# Tuning a minibinder against a flagellar chaperone

The target is a flagellar biosynthesis/type III secretory pathway chaperone from Rhodospirillales.

Target sequence: MTSDSAQVADLLKITSRLIEVLEREIVMLRAMKPSEMQSLQHDKIVLAAAYESAIKALESDPAAASAITPAVRAELRDVTERFHRVLAANERALRATKEATNRLLKHIVAEVEKQQRGPGTYGPDSAVRAAAVPTQRRAVSVTLDQRL

Starting minibinder: SEEEEEEDEAEEEEDDKTLKELRKLLEKLKKMAKPGESVKPAMEKVEVLIFLVEPPKFVRRLRQILRRLIRAAEESEDEKKKKKKKKKRQ

Predicted complex (target, then binder):
């Protein structure tokens, strides 16, 4: 009985912490700082494990689930619905950042592969490649501006 | 919902494919690397992408757990309704 009430209180707290971490992650993604999200990943893993453990504890104790008052049940539903919305928003932000980073990566990899193969049959990008190597970007920057 | 589950499964499959390709690309870049070689910025971008692909799997895991909780609550309410019906028929 007493430990069952503590389990529900823990679930509410854990869910709120997950929401907070996911919201902070969204802010970092929108600020174009995905590499800074590394500090949040440990918290996400720990909180997800705690969330699953709290759910399993409630499932193994039907009396605890039956003892949840209507007021606490409403709190759980409200927090769970917010959690669902924040999860969806976080996933959208991750997808958008992933797509933008992937486009940049493809460009970088294509330049690296050109350097490995040499100019061979492709001469038209020699000026761009030369600009990437030498420090005299001024002359090639004028060329790049024309492409903008 | 059934549409939500279908989207999750398709996205998970695409993310798994993407992660596999990113790990292959990272290994390729490692083979191209020489001391002081300029491939390091590309390797860093690949590592960032791998990092970004893994959180969607993690978010989907949390969503799966949430859906299980909601389903279990619905089943408990159905059992209460069955017991009430039995008592009324008595």
């Amino acid at each position: 009985m007493t430990s069952d009430s503590a389990q529900v209180a823990d679930l509410l707290k854990i869910t709120s912490r997950l929401i907070e971490v996911l919201e902070r992650e969204i802010v970092m993604l929108r600020a174009m700082k995905p590499s800074e999200m590394q500090s949040l990943q440990h918290d996400k893993i720990v909180l997800a494990a705690a969330y699953e453990s709290a759910i399993k504890a409630l499932e193994s104790d039907p009396a605890a689930a039956s003892a949840i008052t209507p007021a606490v049940r409403a709190e759980l539903r409200d927090v769970t619905e917010r959690f669902h919305r924040v999860l969806a928003a976080n996933e959208r932000a991750l997808r958008a950042t992933k797509e933008a980073t992937n486009r940049l990566l493809k460009h970088i990899v294509a330049e690296v592969e050109k350097q490995q193969r040499g100019p061979g049959t492709y001469g038209p990008d020699s000026a761009v490649r030369a600009a990437a190597v030498p420090t005299q970007r001024r002359a090639v920057s004028v060329t790049l501006d024309q492409r903008l | 919902s059934e549409e939500e589950e279908e989207e999750d499964e398709a996205e998970e499959e695409e993310d798994d494919k993407t992660l596999k390709e990113l790990r292959k690309l990272l290994e390729k870049l490692k083979k191209m690397a020489k001391p002081g070689e300029s491939v390091k910025p590309a390797m860093e971008k690949v590592e960032v992408l791998i990092f970004l692909v893994e959180p969607p799997k993690f978010v989907r895991r949390l969503r799966q757990i949430l859906r299980r909780l909601i389903r279990a609550a619905e089943e408990s309410e159905d059992e209460k309704k069955k017991k009430k019906k039995k008592k009324k028929r008595q």

Every structure and binding outcome here comes from computation, with no experimental measurement behind it.

## 1. L25I + L49F + R68F

In the starting binder, L25 rests on target L105 and V109, L49 lies against target K98, T101, N102 and L105, and R68 forms a salt bridge with target E59.

The modelled interaction gets weaker, and the candidate has no reliable placement on the target. Crowding at position 49 or the loss of R68's charge could contribute, but the three effects cannot be separated.

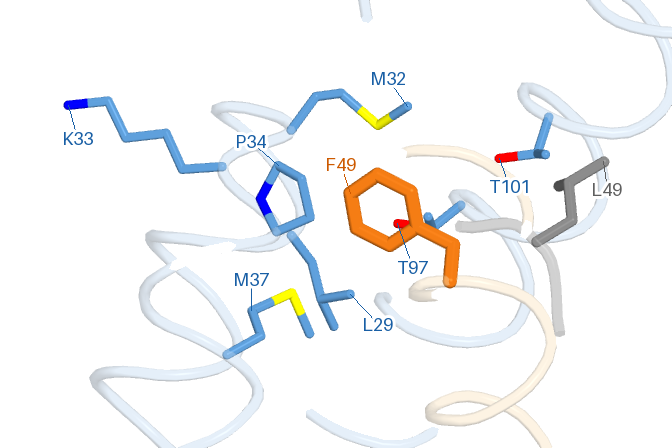
L49F near target P34, M37, T97 and T101, with the old side chain gray, the new one orange and target residues blue. The close-ups each come from a single predicted structure, whose polar contacts are dashed; the text counts only contacts that most of the models share.

## 2. E4H + E11D + V59I

Binder E4 has no consistent partner. E11 pairs with target R95 but sits near the like-charged target E91, while V59 touches target L87.

The prediction is essentially unchanged, so the starting binder remains the working design. D11 keeps the salt bridge without the close approach to E91, I59 meets target K44 instead of L87, and binder I65 loses target Y51. Small gains and losses may cancel.

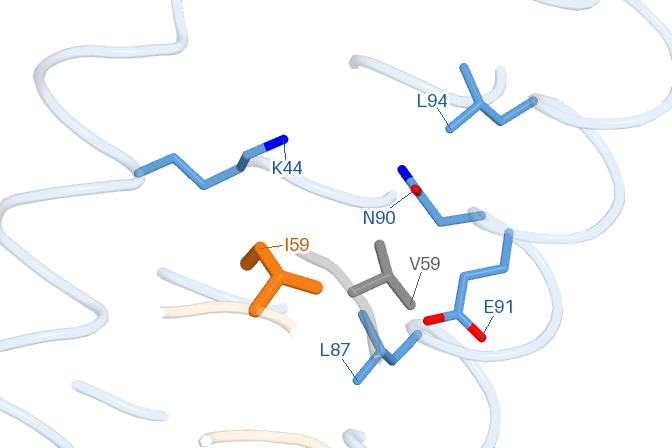
V59I with target K44, L87, N90, E91 and L94.

## 3. T18E

T18, on the binder's first helix, makes no lasting contact with the target.

This candidate comes out far ahead in the prediction and becomes the working design. E18 forms a salt bridge with target K98, plausibly because glutamate has both the reach and the negative charge that threonine lacks. Packing also rearranges, with binder P41, V48 and P55 gaining contacts while M32, L49 and L52 lose some. As the only mutation, T18E gets the credit.

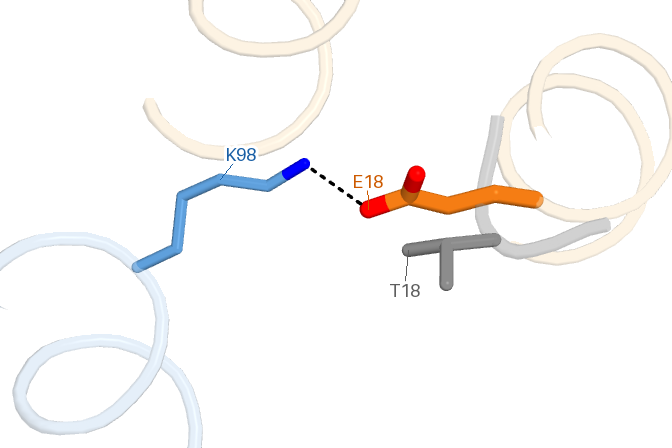
T18E beside target K98.

## 4. E18V + K45I + F58G

Binder E18 pairs with target K98. On the second helix, K45 lies along target T101, L104, L105 and I108, and F58 covers target K44 and A48.

The modelled interaction gets much weaker, and no dependable pose emerges. Valine cannot make the salt bridge, while glycine removes a large packing surface and tends to destabilize helices. Either could be costly, as could shortening K45.

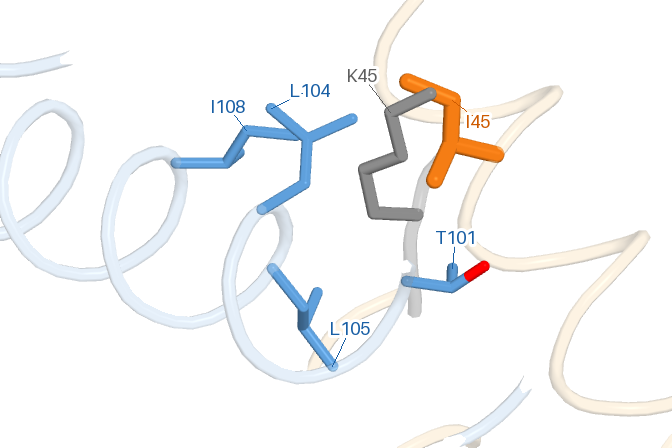
K45I with target T101, L104, L105 and I108.

## 5. V59P + R63W + K80M

Binder V59 contacts target L87 and E91, R63 makes a salt bridge with that same glutamate, and K80 sits near the like-charged target R73.

The candidate falls behind in the prediction. The binder shifts, placing W63 against target T80, F83 and H84, while P59 and M80 have no steady partners. The tryptophan's packing apparently cannot offset the other changes, which include a lost salt bridge and a helix-disrupting proline.

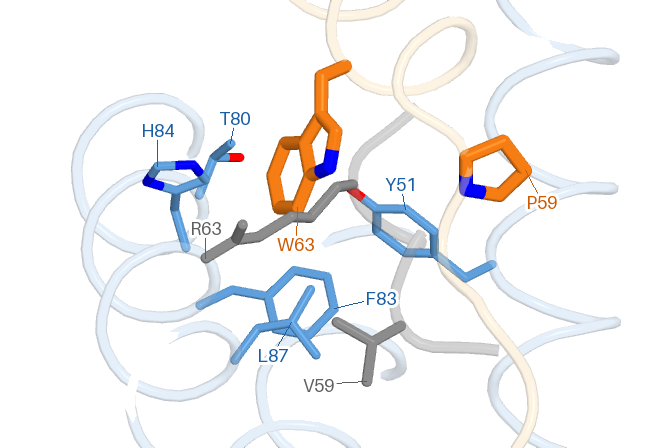
R63W and V59P near target Y51, T80, F83, H84 and L87, with the old binder laid onto the new pose.

## 6. S38A

S38, in the loop between the binder's helices, only grazes target V112 and Q115.

Predicted binding weakens sharply, even though A38 and its binder neighbor V39 now both rest on target V112. The contacts don't explain this drop.

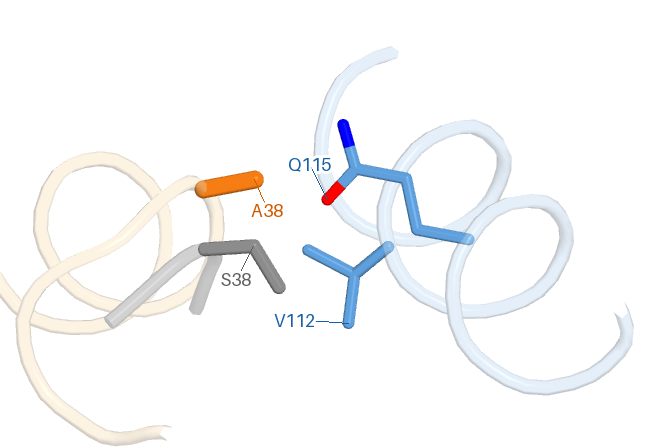
S38A beside target V112 and Q115.

## 7. K20A + M32Q + P55Q

Binder K20 has no regular partner, M32 hydrogen-bonds to target Q116 through the backbone, and P55 sits against target M37 and L94.

The modelled interaction gets stronger, and all three mutations join the working design. Q55 keeps L94 and adds a hydrogen bond to target K44, while A20 remains free and Q32 only brushes Q116. Replacing a proline within a helix with a hydrogen-bonding residue is a plausible source of the gain, though it is not tested alone.

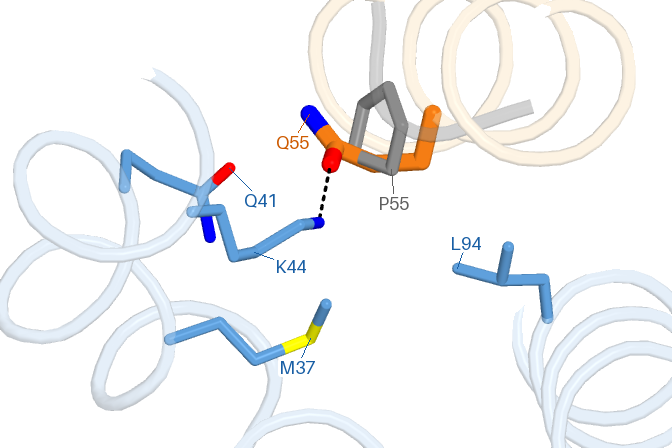
P55Q among target M37, Q41, K44 and L94.

## 8. K45I + F58R + R68E

Binder K45 spans target T101, L104, L105 and I108, and F58 covers target K44 and A48. R68 forms salt bridges with target E52 and E59.

This combination comes out behind in the prediction. Binder I45 no longer reaches T101, R58 touches only target I45, and E68 loses both salt bridges. Reversing a positive charge beside two glutamates is a likely cost, and arginine may be a poor neighbor for target K44.

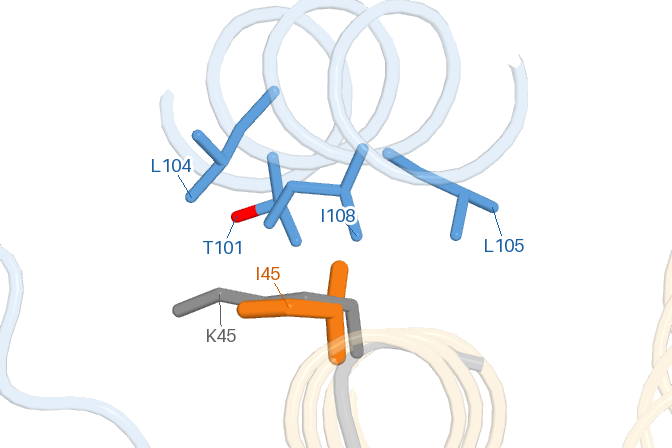
K45I against target T101, L104, L105 and I108.

## 9. V48K + F58M + L62F

Binder V48 touches target P34 and T101, and F58 meets target K44 and A48. L62 occupies a hydrophobic patch formed by target L18, A48, F83 and L87.

The prediction holds level, and the working design stays. K48 keeps only P34, M58 lies on target K44 and I45, and F62 retains its patch while adding K44. Binder Q55 loses its hydrogen bond. The patch seems to have room for a ring, with no net benefit in this combination.

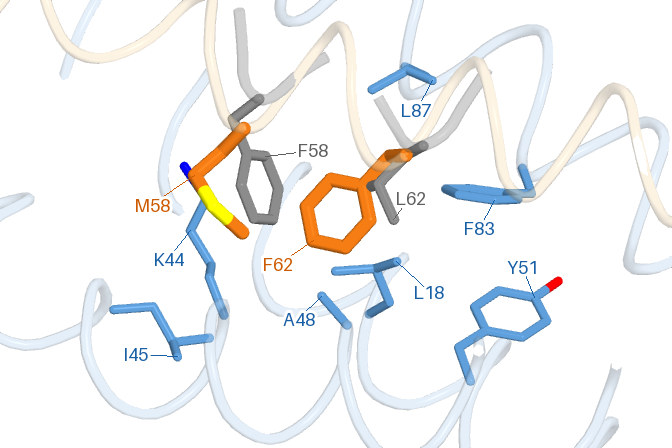
L62F and F58M with target L18, K44, I45, A48, Y51, F83 and L87.

## 10. S38E + Q55M + F58M

Binder S38 skims target V112 and Q115. Q55 hydrogen-bonds to target K44 and touches target L94, and F58 lies over target K44 and A48.

The modelled interaction becomes far weaker. E38 still makes only glancing contact, M55 trades the hydrogen bond for packing on target M37 and Q41, and M58 keeps the old partners and adds target I45. Candidate 9 accommodated F58M and the loss of that bond, so suspicion leans toward position 38, although the contacts show no cause.

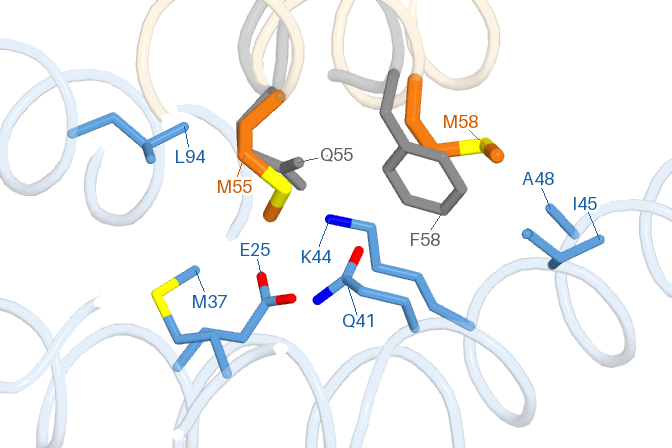
Q55M and F58M among target E25, M37, Q41, K44, I45, A48 and L94.

## 11. L25I + L52F + L66F

Binder L25 just reaches target L105, L52 nestles against target P34, T97 and K98, and L66 meets target T80 and H84.

The candidate lands far behind in the prediction. I25 touches target L144, F52 adds target L29 and L94, and F66 loses H84. Binder P41, V48 and L49 each lose a contact too, suggesting that the larger rings may disturb the helix's fit. L25I, also present in candidate 1, cannot be ruled out.

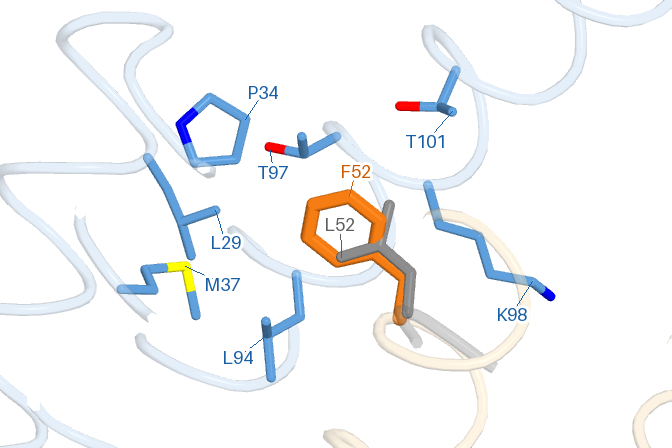
L52F with target L29, P34, M37, L94, T97, K98 and T101.

## 12. E18Q + Q32S + F58Y

Binder E18 lies against target K98 and forms a salt bridge with it. Q32 brushes target Q116, and F58 contacts target K44 and A48.

Predicted binding gets weaker. Q18 only skims target K98 and N102, S32 has no stable partner, and Y58 exchanges A48 for target I45. Glutamine is nearly glutamate's size but uncharged, so the result fits the idea that charge matters at position 18, without isolating it.

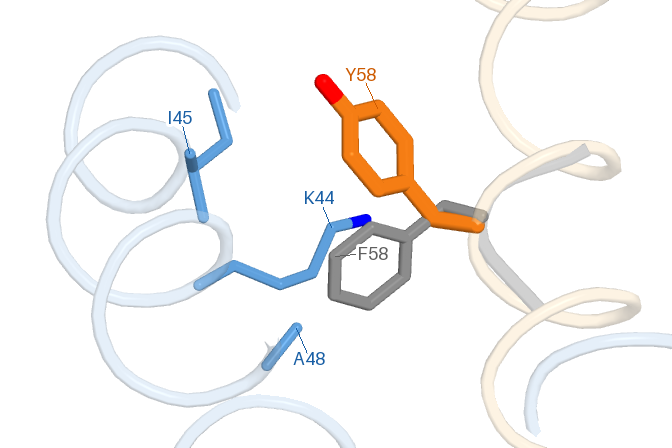
F58Y beside target K44, I45 and A48.

## 13. E21S + P56L + I65L

Binder E21 has no persistent contact, P56 touches target L94, and I65 rests on target Y51 and E52.

The candidate comes out ahead in the prediction and takes over as the working design. In a shifted pose, L56 reaches target E91, L94 and R95, and binder Q55 gains a hydrogen bond to target Q41. L65 keeps the old partners and S21 stays free. Leucine offers more packing surface than proline and suits a helix better, which may explain the shared gain.

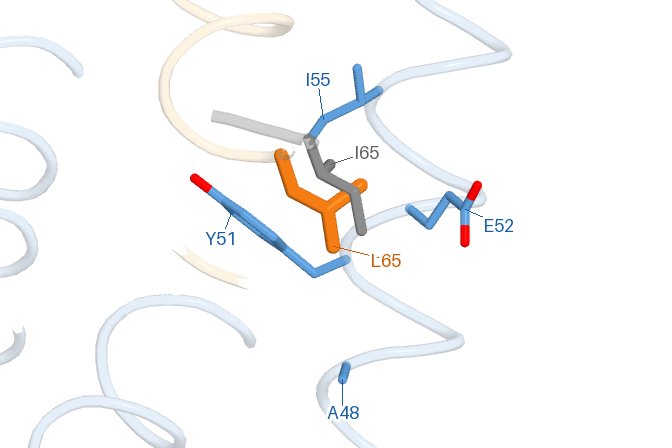
I65L with target A48, Y51, E52 and I55.

## 14. S38A + A72V + K80R

Binder S38 now has no steady contact, and A72 grazes target E59. K80 hydrogen-bonds to the backbone of target S66, close to the like-charged target R73.

The modelled interaction is about as strong as before, and the mutations are dropped. The pose moves, V72 settles on target L58 and E59, and R80 loses the hydrogen bond while staying near R73. A38 lightly touches target I108, V112 and Q115. The large S38A penalty of candidate 6 does not recur, so it may depend on context.

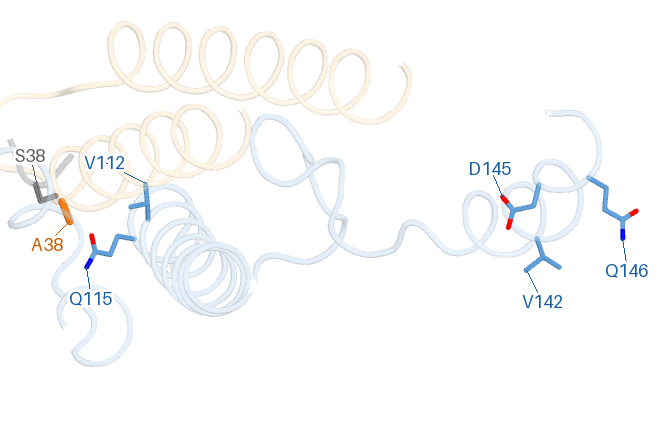
S38A near target V112, Q115, V142, D145 and Q146.

## 15. Q55I

Binder Q55 rests on target M37 and L94 and hydrogen-bonds to target Q41 and K44.

The prediction hardly moves, and glutamine stays. With the pose shifted, I55 lies against Q41 and L94, while binder V59 regains target L87 and E91. Those hydrogen bonds appear replaceable by packing. In hindsight, candidate 7 may have owed more to removing proline than to adding an amide.

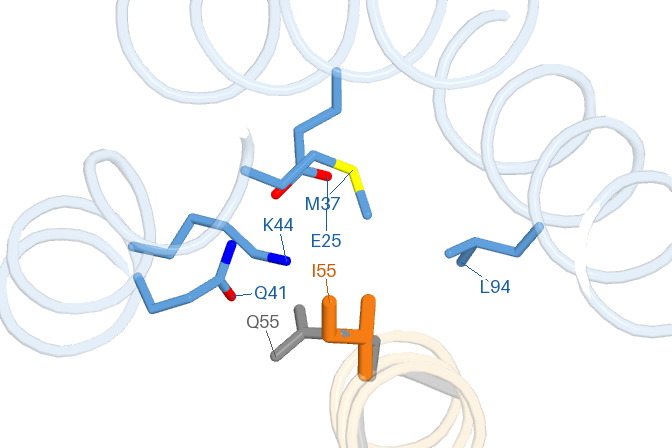
Q55I among target E25, M37, Q41, K44 and L94.

## 16. E9A + F58M + E74D

Binder E9 and E74 have no consistent partners, while F58 spans target K44, I45 and A48.

This candidate draws even in the prediction and is not kept. A9 and D74 remain free, and M58 holds K44 and A48. Together with candidate 9, this suggests that position 58 can use a sizeable nonpolar side chain without needing a ring.

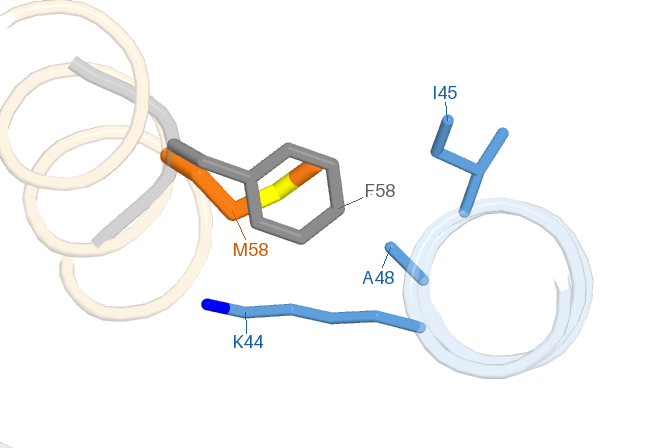
F58M beside target K44, I45 and A48.

## 17. G36L + E37I + P41F

G36 and E37, in the binder's loop, make no steady target contacts. P41, early in the second helix, skims target I108.

The modelled interaction weakens. The binder moves, F41 rests on I108, L36 brushes target Q115 and Q116, and I37 finds no partner. Glycine and proline often shape turns, so replacing them may cost more than the added packing returns.

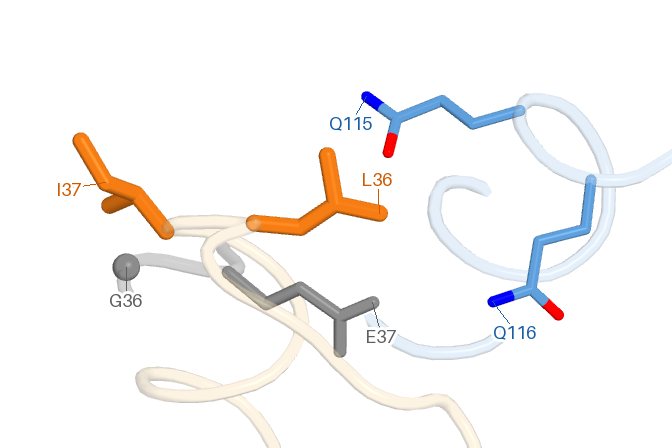
G36L and E37I near target Q115 and Q116, with the old binder laid onto the new pose.

## 18. Q32L + K34Q + S38A

Binder Q32 lightly touches target R138, A139 and T143, while loop residues K34 and S38 have no regular partners.

Predicted binding stays about the same, leaving the working design in place. In a shifted pose, L32 leans on target Q116, Q34 makes a backbone hydrogen bond with it, and A38 meets target E111 and V112. Extra contacts around the loop again bring no gain.

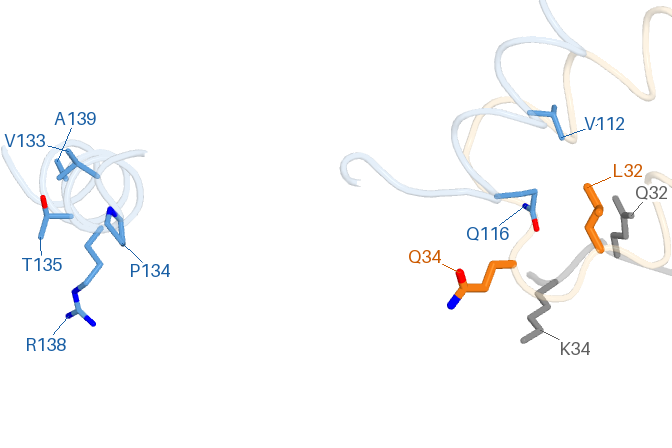
Q32L and K34Q with target V112, Q116, V133, P134, T135, R138 and A139.

## The resulting design

The best design is candidate 13, carrying T18E + K20A + E21S + M32Q + P55Q + P56L + I65L. It comes out far ahead of the start in the prediction, with a confidently modelled interface.

Final sequence: SEEEEEEDEAEEEEDDKELASLRKLLEKLKKQAKPGESVKPAMEKVEVLIFLVEQLKFVRRLRQLLRRLIRAAEESEDEKKKKKKKKKRQ

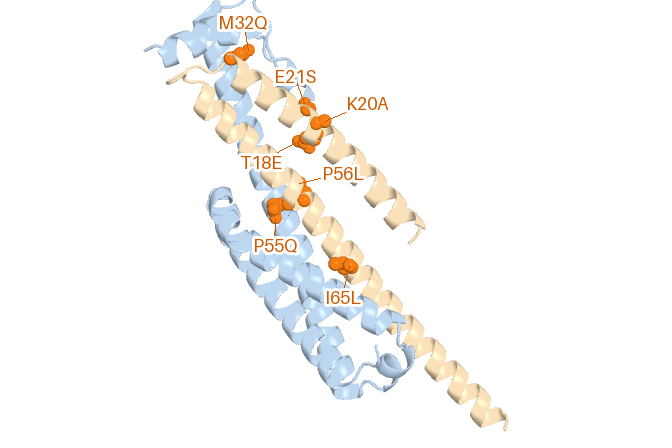
The whole final complex, with the target pale blue, the binder pale orange and side chains that differ from the start as orange spheres.

## What this target wants

The predictions favor a long binder helix with a mostly nonpolar face laid across the target's helices. At one end, binder K45, V46, V48, L49 and L52 cover target P34 and the stretch from T97 to I108. In the middle, binder F51 and F58 meet the target surface from M37 to A48. Farther along, binder L62, L65, L66 and L69 contact target Y51, I55, T80, F83 and L87.

Complementary charges flank this face. The clearest preference is for glutamate at binder position 18, opposite target K98. Binder R61 and R68 face target E52 and E59, and binder R63 pairs with target E91.

The favored design replaces both prolines at binder positions 55 and 56, with glutamine or isoleucine doing equally well at 55 and leucine at 56. Position 58 accepts phenylalanine or methionine.

The predictions argue against losing the charges at binder positions 18, 63 and 68, putting glycine at 58 or proline at 59, and enlarging L49, L52 or L66 to phenylalanine, although all of these were tried only in combinations. Changes to the binder's loop never improve predicted binding, even when they add contacts.